Mutating a minibinder against archaeal Rpo5

The binding site on Rpo5, a subunit of archaeal DNA-directed RNA polymerase, posed a problem of mixed chemistry. Aromatic and aliphatic side chains, which tend to shelter from water, lay beside arginine, lysine and glutamine, which need water or polar partners. A binder had to accommodate both.

Target sequence: MAKQKSVIKEHILLPEHVKLTDKEKEAVLKHYGIAQRQLPKIFKNDAAIAELDAKPGDIIKIIRNSPTAGQTIFYRGVTDV

Starting minibinder, 76 residues: SPEDEGPYTLTVEKDKNGKPVAVTRKSAKGTIIYRERATVLAELRKYYEPEEVEELKKDSTNKLIALVAFVLHPQQ

Structure prediction before any mutation:
């Protein structure tokens, strides 16, 4: 019996996570007129960012490819709580 | 879910001092105006945990409207 490939959902399950530089962080916050504390959170020990050595106060850019919406970008603030 | 509604456009309305006072989202399914605090919070609940929303409730409606523009239009 041949195995069914699940290629279509691969992008949804494994979005790319990138830590912003300090310059990029300041630019995003200024552009929207928002504060770091107002960002949706991601824990610093989250498996998706474990290799990024993220610290509280960092901003993570999350790049998701969706079959229906195409590429979308989200931001989350790193927290230890 | 807003992610399932396909493409949309956003317009941010600002007052004389540059404060955001409304976000209008237009898509094939219709138009949503984020001006009233309840409507703004209902949208933000899709992006935040309940505990985070309780902290956001301490902010003014104008600041929460800026967050709606952010979560719906996070790229430059």
């Amino acid at each position: 019996m041949a195995k069914q490939k699940s290629v279509i959902k691969e992008h949804i399950l494994l979005p790319e996570h990138v830590k912003l530089t300090d310059k990029e962080k300041e630019a995003v916050l200024k552009h929207y007129g928002i504060a770091q504390r107002q960002l949706p959170k991601i824990f610093k020990n989250d498996a998706a960012i474990a290799e990024l050595d993220a610290k509280p106060g960092d901003i993570i850019k999350i790049i998701r490819n969706s079959p229906t919406a195409g590429q979308t970008i989200f931001y989350r603030g790193v927290t230890d709580v | 879910s807003p992610e399932d509604e396909g493409p949309y456009t956003l317009t941010v309305e600002k007052d004389k001092n540059g404060k955001p006072v409304a976000v209008t989202r237009k898509s094939a399914k219709g138009t949503i105006i984020y001006r009233e605090r309840a409507t703004v919070l209902a949208e933000l609940r899709k992006y935040y945990e309940p505990e985070e929303v309780e902290e956001l409730k301490k902010d003014s409606t104008n600041k929460l409207i800026a967050l709606v523009a952010f979560v719906l239009h996070p790229q430059q």

All structures and outcomes here were computed rather than measured, and real binding may differ. Each mutant was made from the running best, initially the starting design, and compared with it. Residues belong to the binder unless marked as the target's.

1. L67→V + F70→W was predicted to weaken binding greatly. In helix 3, L67 had rested against target I34 and Q38, and F70 against target Y32, I34, L39 and Y75. The mutant could not be placed reliably on the target. Shrinking one side chain while enlarging the other may have spoiled the fit.

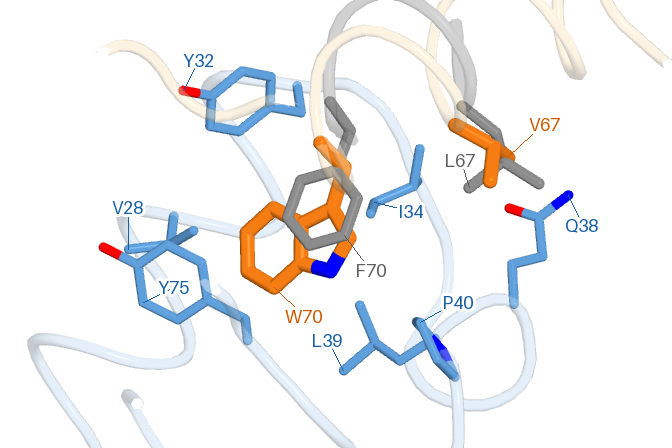
L67→V + F70→W, with old side chains in gray, new ones in orange, and target residues including Y32, I34, Q38 and Y75 in blue. The close-ups each come from a single predicted structure, whose polar contacts are dashed; the text counts only contacts that most of the models share.

2. E49→R + E52→D was predicted to strengthen binding, and the mutant became the running best. Loop residue E49 had lacked a steady partner, whereas the longer arginine lay against target K41 and hydrogen-bonded to the backbone of target V81. In helix 2, the shorter D52 gave up a hydrogen bond to the backbone of target K41, while elsewhere V71 gained contact with target F74. The gains apparently outweighed the loss.

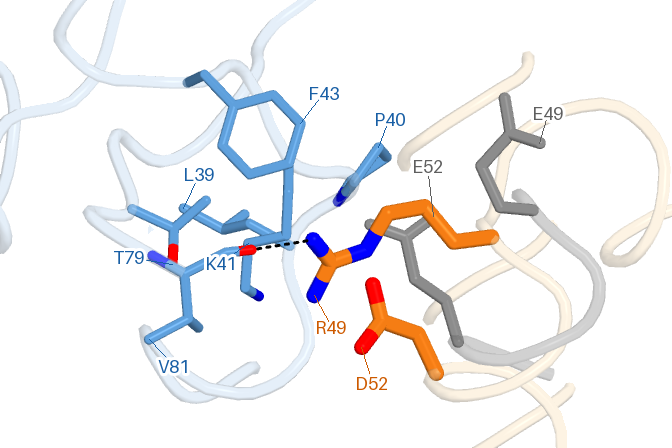
E49→R + E52→D beside target K41, F43, T79 and V81.

3. Y47→F + L67→T was predicted to diminish binding. Y47 in helix 1 had leaned on target F74, but phenylalanine only grazed target P40 and R76. T67 traded leucine's packing against target I34 and Q38 for a hydrogen bond to that glutamine, while D59 lost its own bond to it. The new polar contact may have been poor compensation for the lost packing.

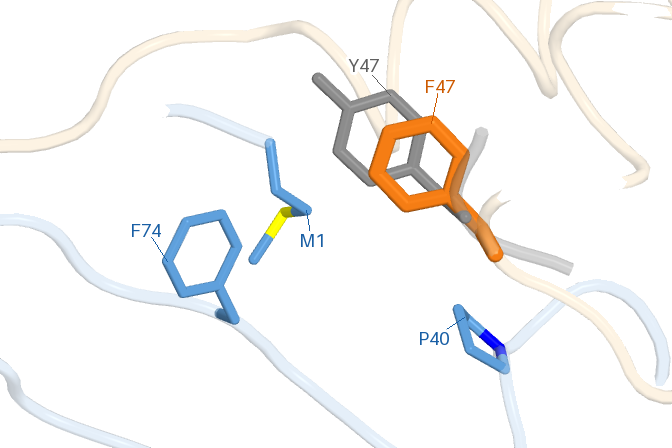
Y47→F with target M1, P40 and F74.

4. For A69→L + F70→N, the prediction was weaker binding. L69 in helix 3 made fuller contact with target Y32, and N70 hydrogen-bonded to the backbone of target Y75. However, the small, polar asparagine no longer reached target I34, L39 or P40, and packing by Y47, L56 and V71 also lapsed. Uncovering this nonpolar surface probably cost more than the additions repaid.

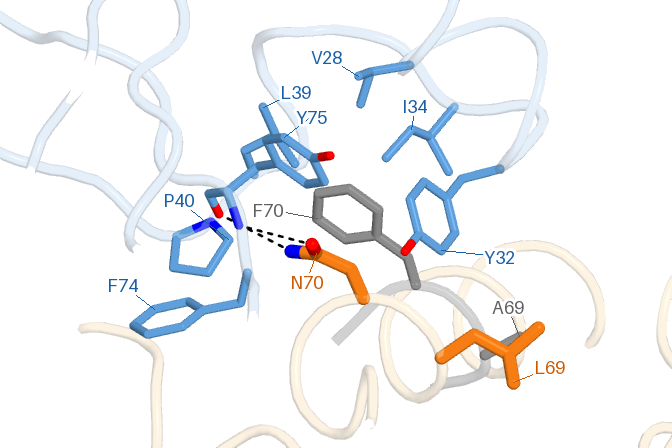
A69→L + F70→N near target Y32, I34, L39, P40 and Y75.

5. F70→I + V71→P was predicted to weaken binding sharply. Of phenylalanine's partners, isoleucine kept only target Y32 and I34. P71 still met target F74, but the binder shifted, bringing L72 onto target P40 and taking Y47 off target F74. Proline lacks the backbone NH used in helical hydrogen bonding and may have distorted helix 3.

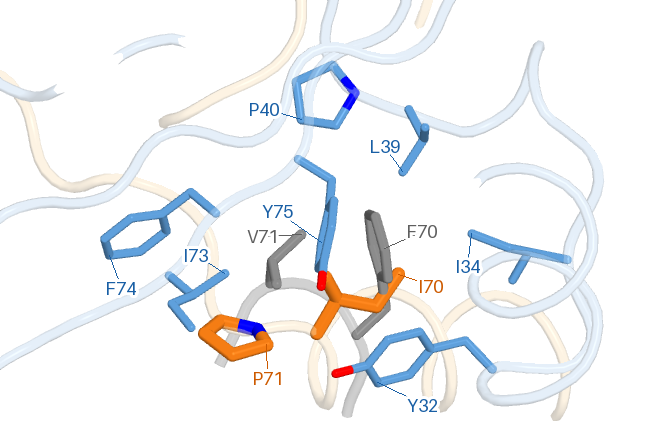
F70→I + V71→P with target Y32, I34, P40 and F74.

6. R45→K + R49→L was predicted to diminish binding greatly. Neither arginine nor lysine at position 45, in helix 1, engaged the target steadily. Leucine at 49 lost both the packing against target K41 and the hydrogen bond to target V81. That loss was the visible explanation, although the paired mutations could not be judged separately.

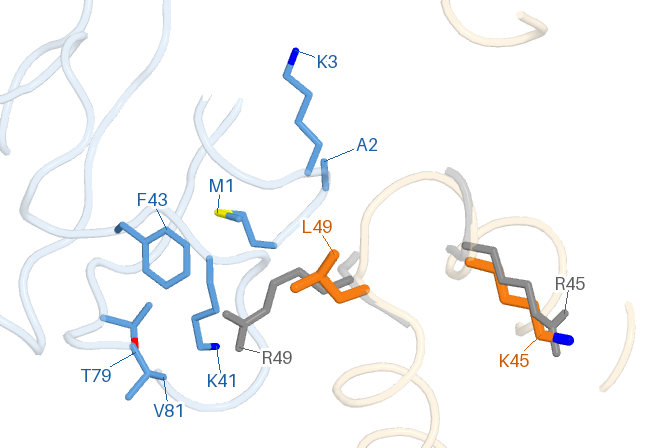
R45→K + R49→L with target K41, F43, T79 and V81.

7. With K63→E + F70→W, binding was predicted to weaken markedly. K63 in helix 3 had brushed target G33 and Q38, while glutamate made no lasting contact. Tryptophan kept all of phenylalanine's partners, but L67 came away from target I34. The larger ring may have crowded its neighbor, though these modest contact changes did not fully explain so large a drop.

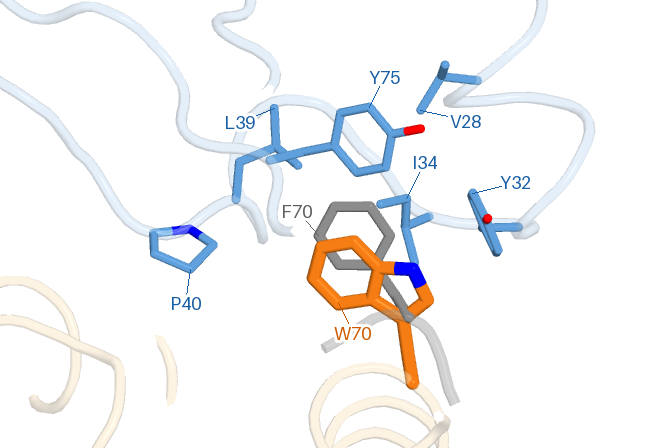
F70→W among target V28, Y32, I34, L39, P40 and Y75.

8. L67→E + H73→A was predicted to diminish binding severely. L67 had covered target I34 and Q38, and loop residue H73 had lain against target Y32 and Y75. No dependable arrangement emerged for the mutant. Placing a charge against a hydrophobic residue is usually costly, and removing the histidine ring may have added to the damage.

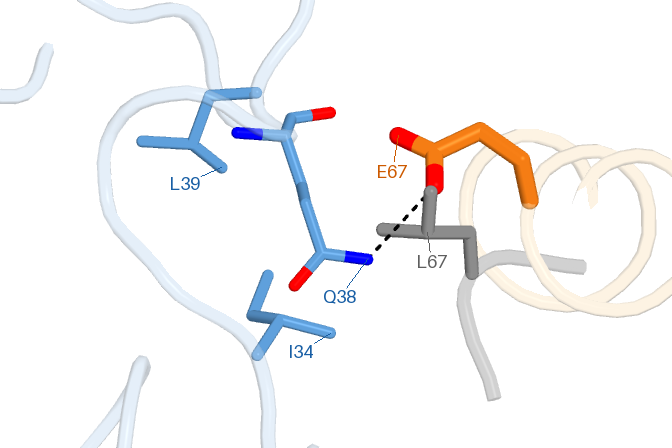
L67→E beside target I34, Q38 and L39.

9. R49→E + K63→Q was predicted to leave binding about the same, so the running best stood. Returning to glutamate erased the contacts with target K41 and V81, and Q63 only skimmed target Q38. Elsewhere, the backbones of H73 and Q75 gained hydrogen bonds to target Y32. A neutral pair like this can hide opposing effects.

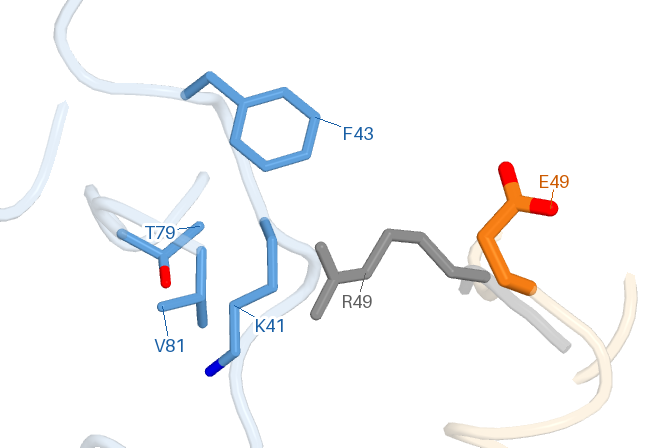
R49→E with target K41, F43, T79 and V81.

10. K63→Q alone was predicted to boost binding and was carried forward. Lysine had lightly touched target G33 and Q38, and glutamine was just as loosely associated with target R37 and Q38. The benefit plausibly came from removing a positive charge near target R37. Since this mutant differed from the previous one only at position 49, it also implied that arginine served better there than glutamate.

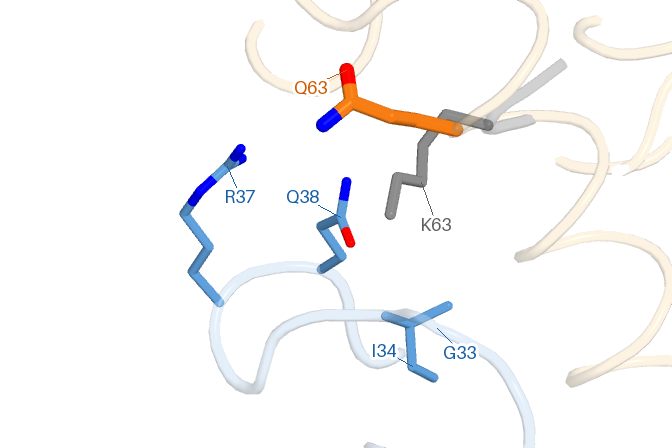
K63→Q near target G33, I34, R37 and Q38.

11. E3→K + A66→G was predicted to weaken binding. E3, in the N-terminal loop, had formed a salt bridge with target R64, whereas lysine found no stable partner. Glycine removed the light contact between A66 and target Y32, G33 and I34, and its flexibility may have loosened helix 3. Either mutation could have been responsible.

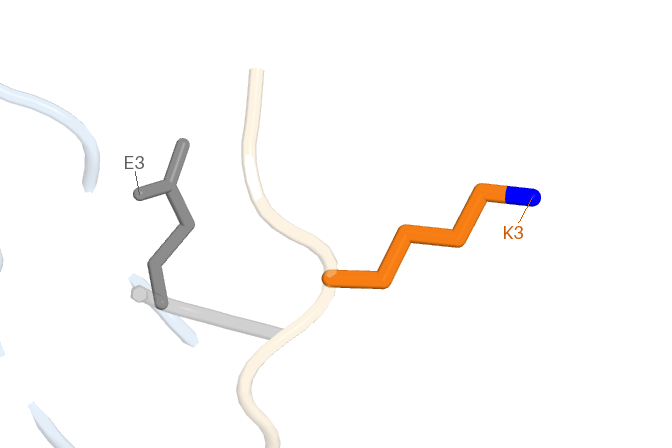
E3→K, with the old binder laid onto the new pose and no target residue close enough to draw.

12. R49→Y + Q63→Y was predicted to diminish binding drastically. R49 had engaged target K41 and V81, while Q63 had sat at the fringe of target R37 and Q38. The mutant's placement was too uncertain to read new contacts. Stiff, bulky rings may have been poor substitutes for flexible polar side chains at one or both sites.

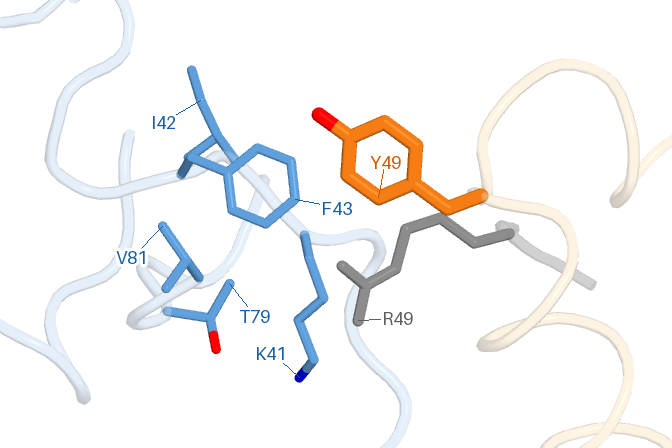
R49→Y with target K41, I42, F43, T79 and V81.

13. F70→E was predicted to weaken binding greatly. Phenylalanine had nestled among target V28, Y32, I34, L39, P40 and Y75, and with glutamate no convincing complex was obtained. This single mutation tied the loss directly to position 70, most likely because a carboxylate is costly to bury among largely nonpolar side chains.

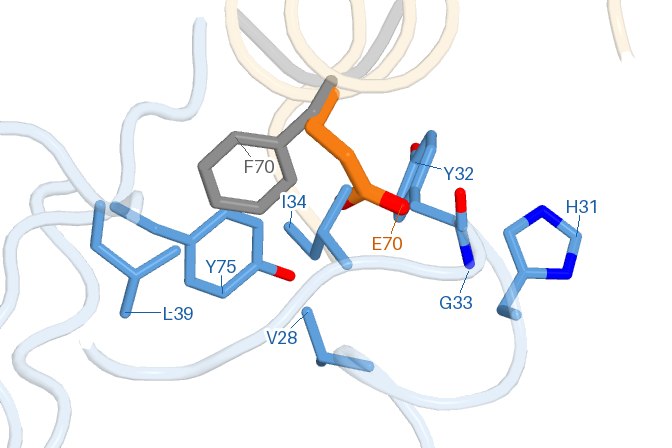
F70→E, with the mutant laid onto the earlier pose beside target V28, Y32, I34, L39 and Y75.

14. E3→F + D59→Y left predicted binding essentially unchanged and was not kept. Position 3 exchanged its salt bridge with target R64 for hydrogen bonds from its backbone to target S66 and T68. Loop residue D59 had paired with target R37 and hydrogen-bonded to target Q38, whereas tyrosine simply rested against that glutamine. Either the salt bridges contributed little or the new contacts made up for them.

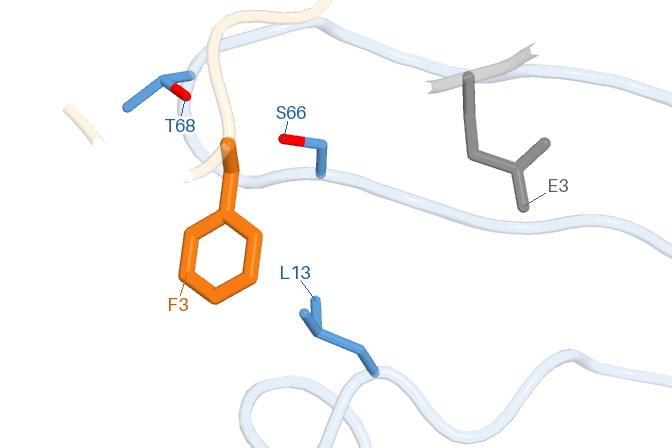
E3→F near target L13, S66 and T68, with the old binder laid onto the new pose.

15. V71→S + Q75→D was predicted to diminish binding. Serine lost valine's glancing contact with target P40 and F74, and Y47 also left target F74. In the C-terminal loop, position 75 moved from target T72 to target Y32, which gained hydrogen bonds from the backbones of H73, P74 and D75. These bonds apparently did not repay the lost packing.

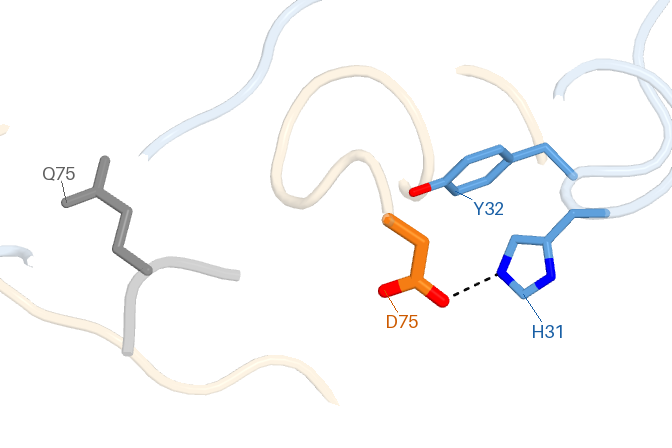
Q75→D beside target H31 and Y32, with the old binder laid onto the new pose.

16. D59→E + P74→V was predicted to make little difference to binding, and the running best remained. Glutamate preserved aspartate's interactions with target R37 and Q38. Loop residue P74 had only grazed target Y32, while valine lay along target I73, F74 and Y75 and formed a backbone-to-backbone hydrogen bond with target I73. Contacts lost by L56, H73 and Q75 may have offset these gains.

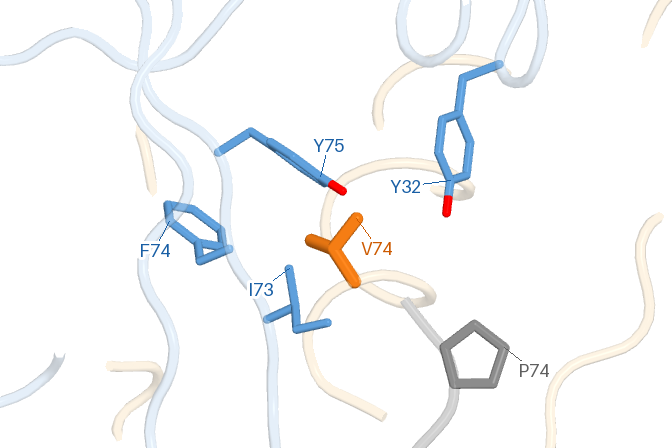
P74→V with target Y32, I73, F74 and Y75, the old binder laid onto the new pose.

17. A66→D was predicted to weaken binding sharply. Alanine's methyl group had sat just within reach of target Y32, G33 and I34. Aspartate held no steady contact, and neighboring L67 lost its hold on target I34. The spot seemed too tight or too nonpolar for a carboxylate, so even a lightly touching residue could be hard to replace.

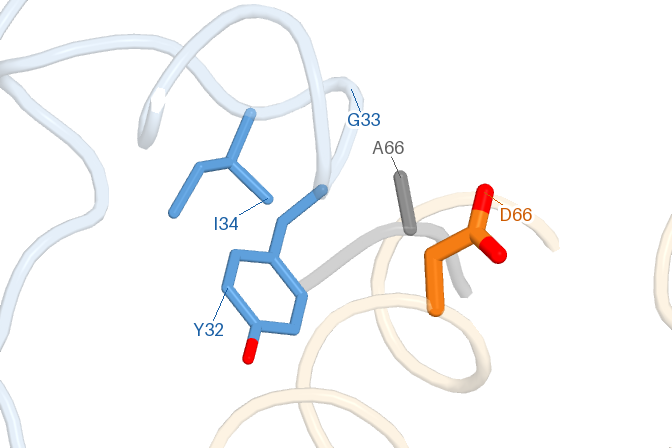
A66→D beside target Y32, G33 and I34.

18. E3→H had no appreciable effect on predicted binding and was set aside. Histidine gave up the salt bridge with target R64 without finding another partner, suggesting that the bridge was dispensable. The loss in mutant 11 therefore more likely arose from glycine at 66 or from lysine's positive charge at 3.

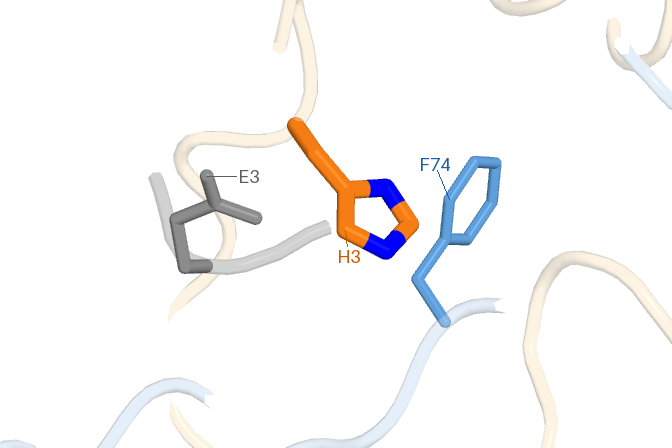
E3→H with target F74, the old binder laid onto the new pose.

19. N62→S + F70→M was predicted to strengthen binding, and both mutations were kept. Position 62 in helix 3 had no steady target contact before or after. Methionine retained target Y32, I34, L39 and P40 but let go of target V28 and Y75, and H73 parted from target Y32. Its flexible nonpolar chain may have fitted more comfortably, but the contacts did not explain the gain, and serine may have contributed.

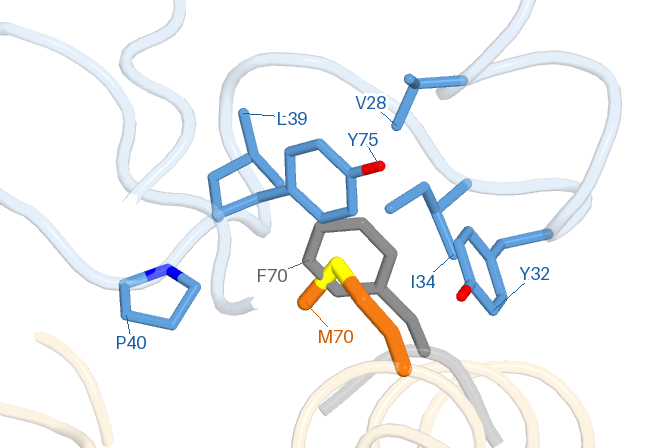
F70→M among target V28, Y32, I34, L39, P40 and Y75.

Mutant 19 was the overall best. It carried E49→R + E52→D + N62→S + K63→Q + F70→M, had a confidently modelled interface, and was predicted to bind far more strongly than the starting design.

Final sequence: SPEDEGPYTLTVEKDKNGKPVAVTRKSAKGTIIYRERATVLAELRKYYRPEDVEELKKDSTSQLIALVAMVLHPQQ

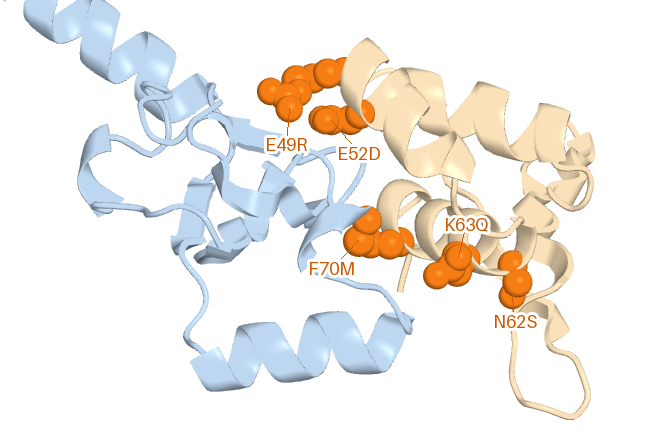
The final complex, with the target in pale blue, the binder in pale orange, and side chains that differ from the start as orange spheres.

The predictions favored a nonpolar face on helix 3: methionine or phenylalanine at 70 against target Y32, I34, L39 and P40, leucine at 67 against target I34 and Q38, and a small alanine at 66. In the final design, Y47 and V71 covered target F74, while Y48 and L56, neither of which was varied, met target Q38.

Around that core, the predictions favored arginine at 49, reaching target K41 and the backbone of target V81, and neutral glutamine over lysine at 63, near target R37. An acid at 59 paired with target R37 but appeared replaceable, as did E3. The clearest thing to avoid was a negative charge at 66 or 70. Polar residues at 67, tryptophan at 70 and proline at 71 also fared poorly, though only tested alongside other mutations, and added hydrogen bonds did not rescue mutants that gave up hydrophobic packing in the core.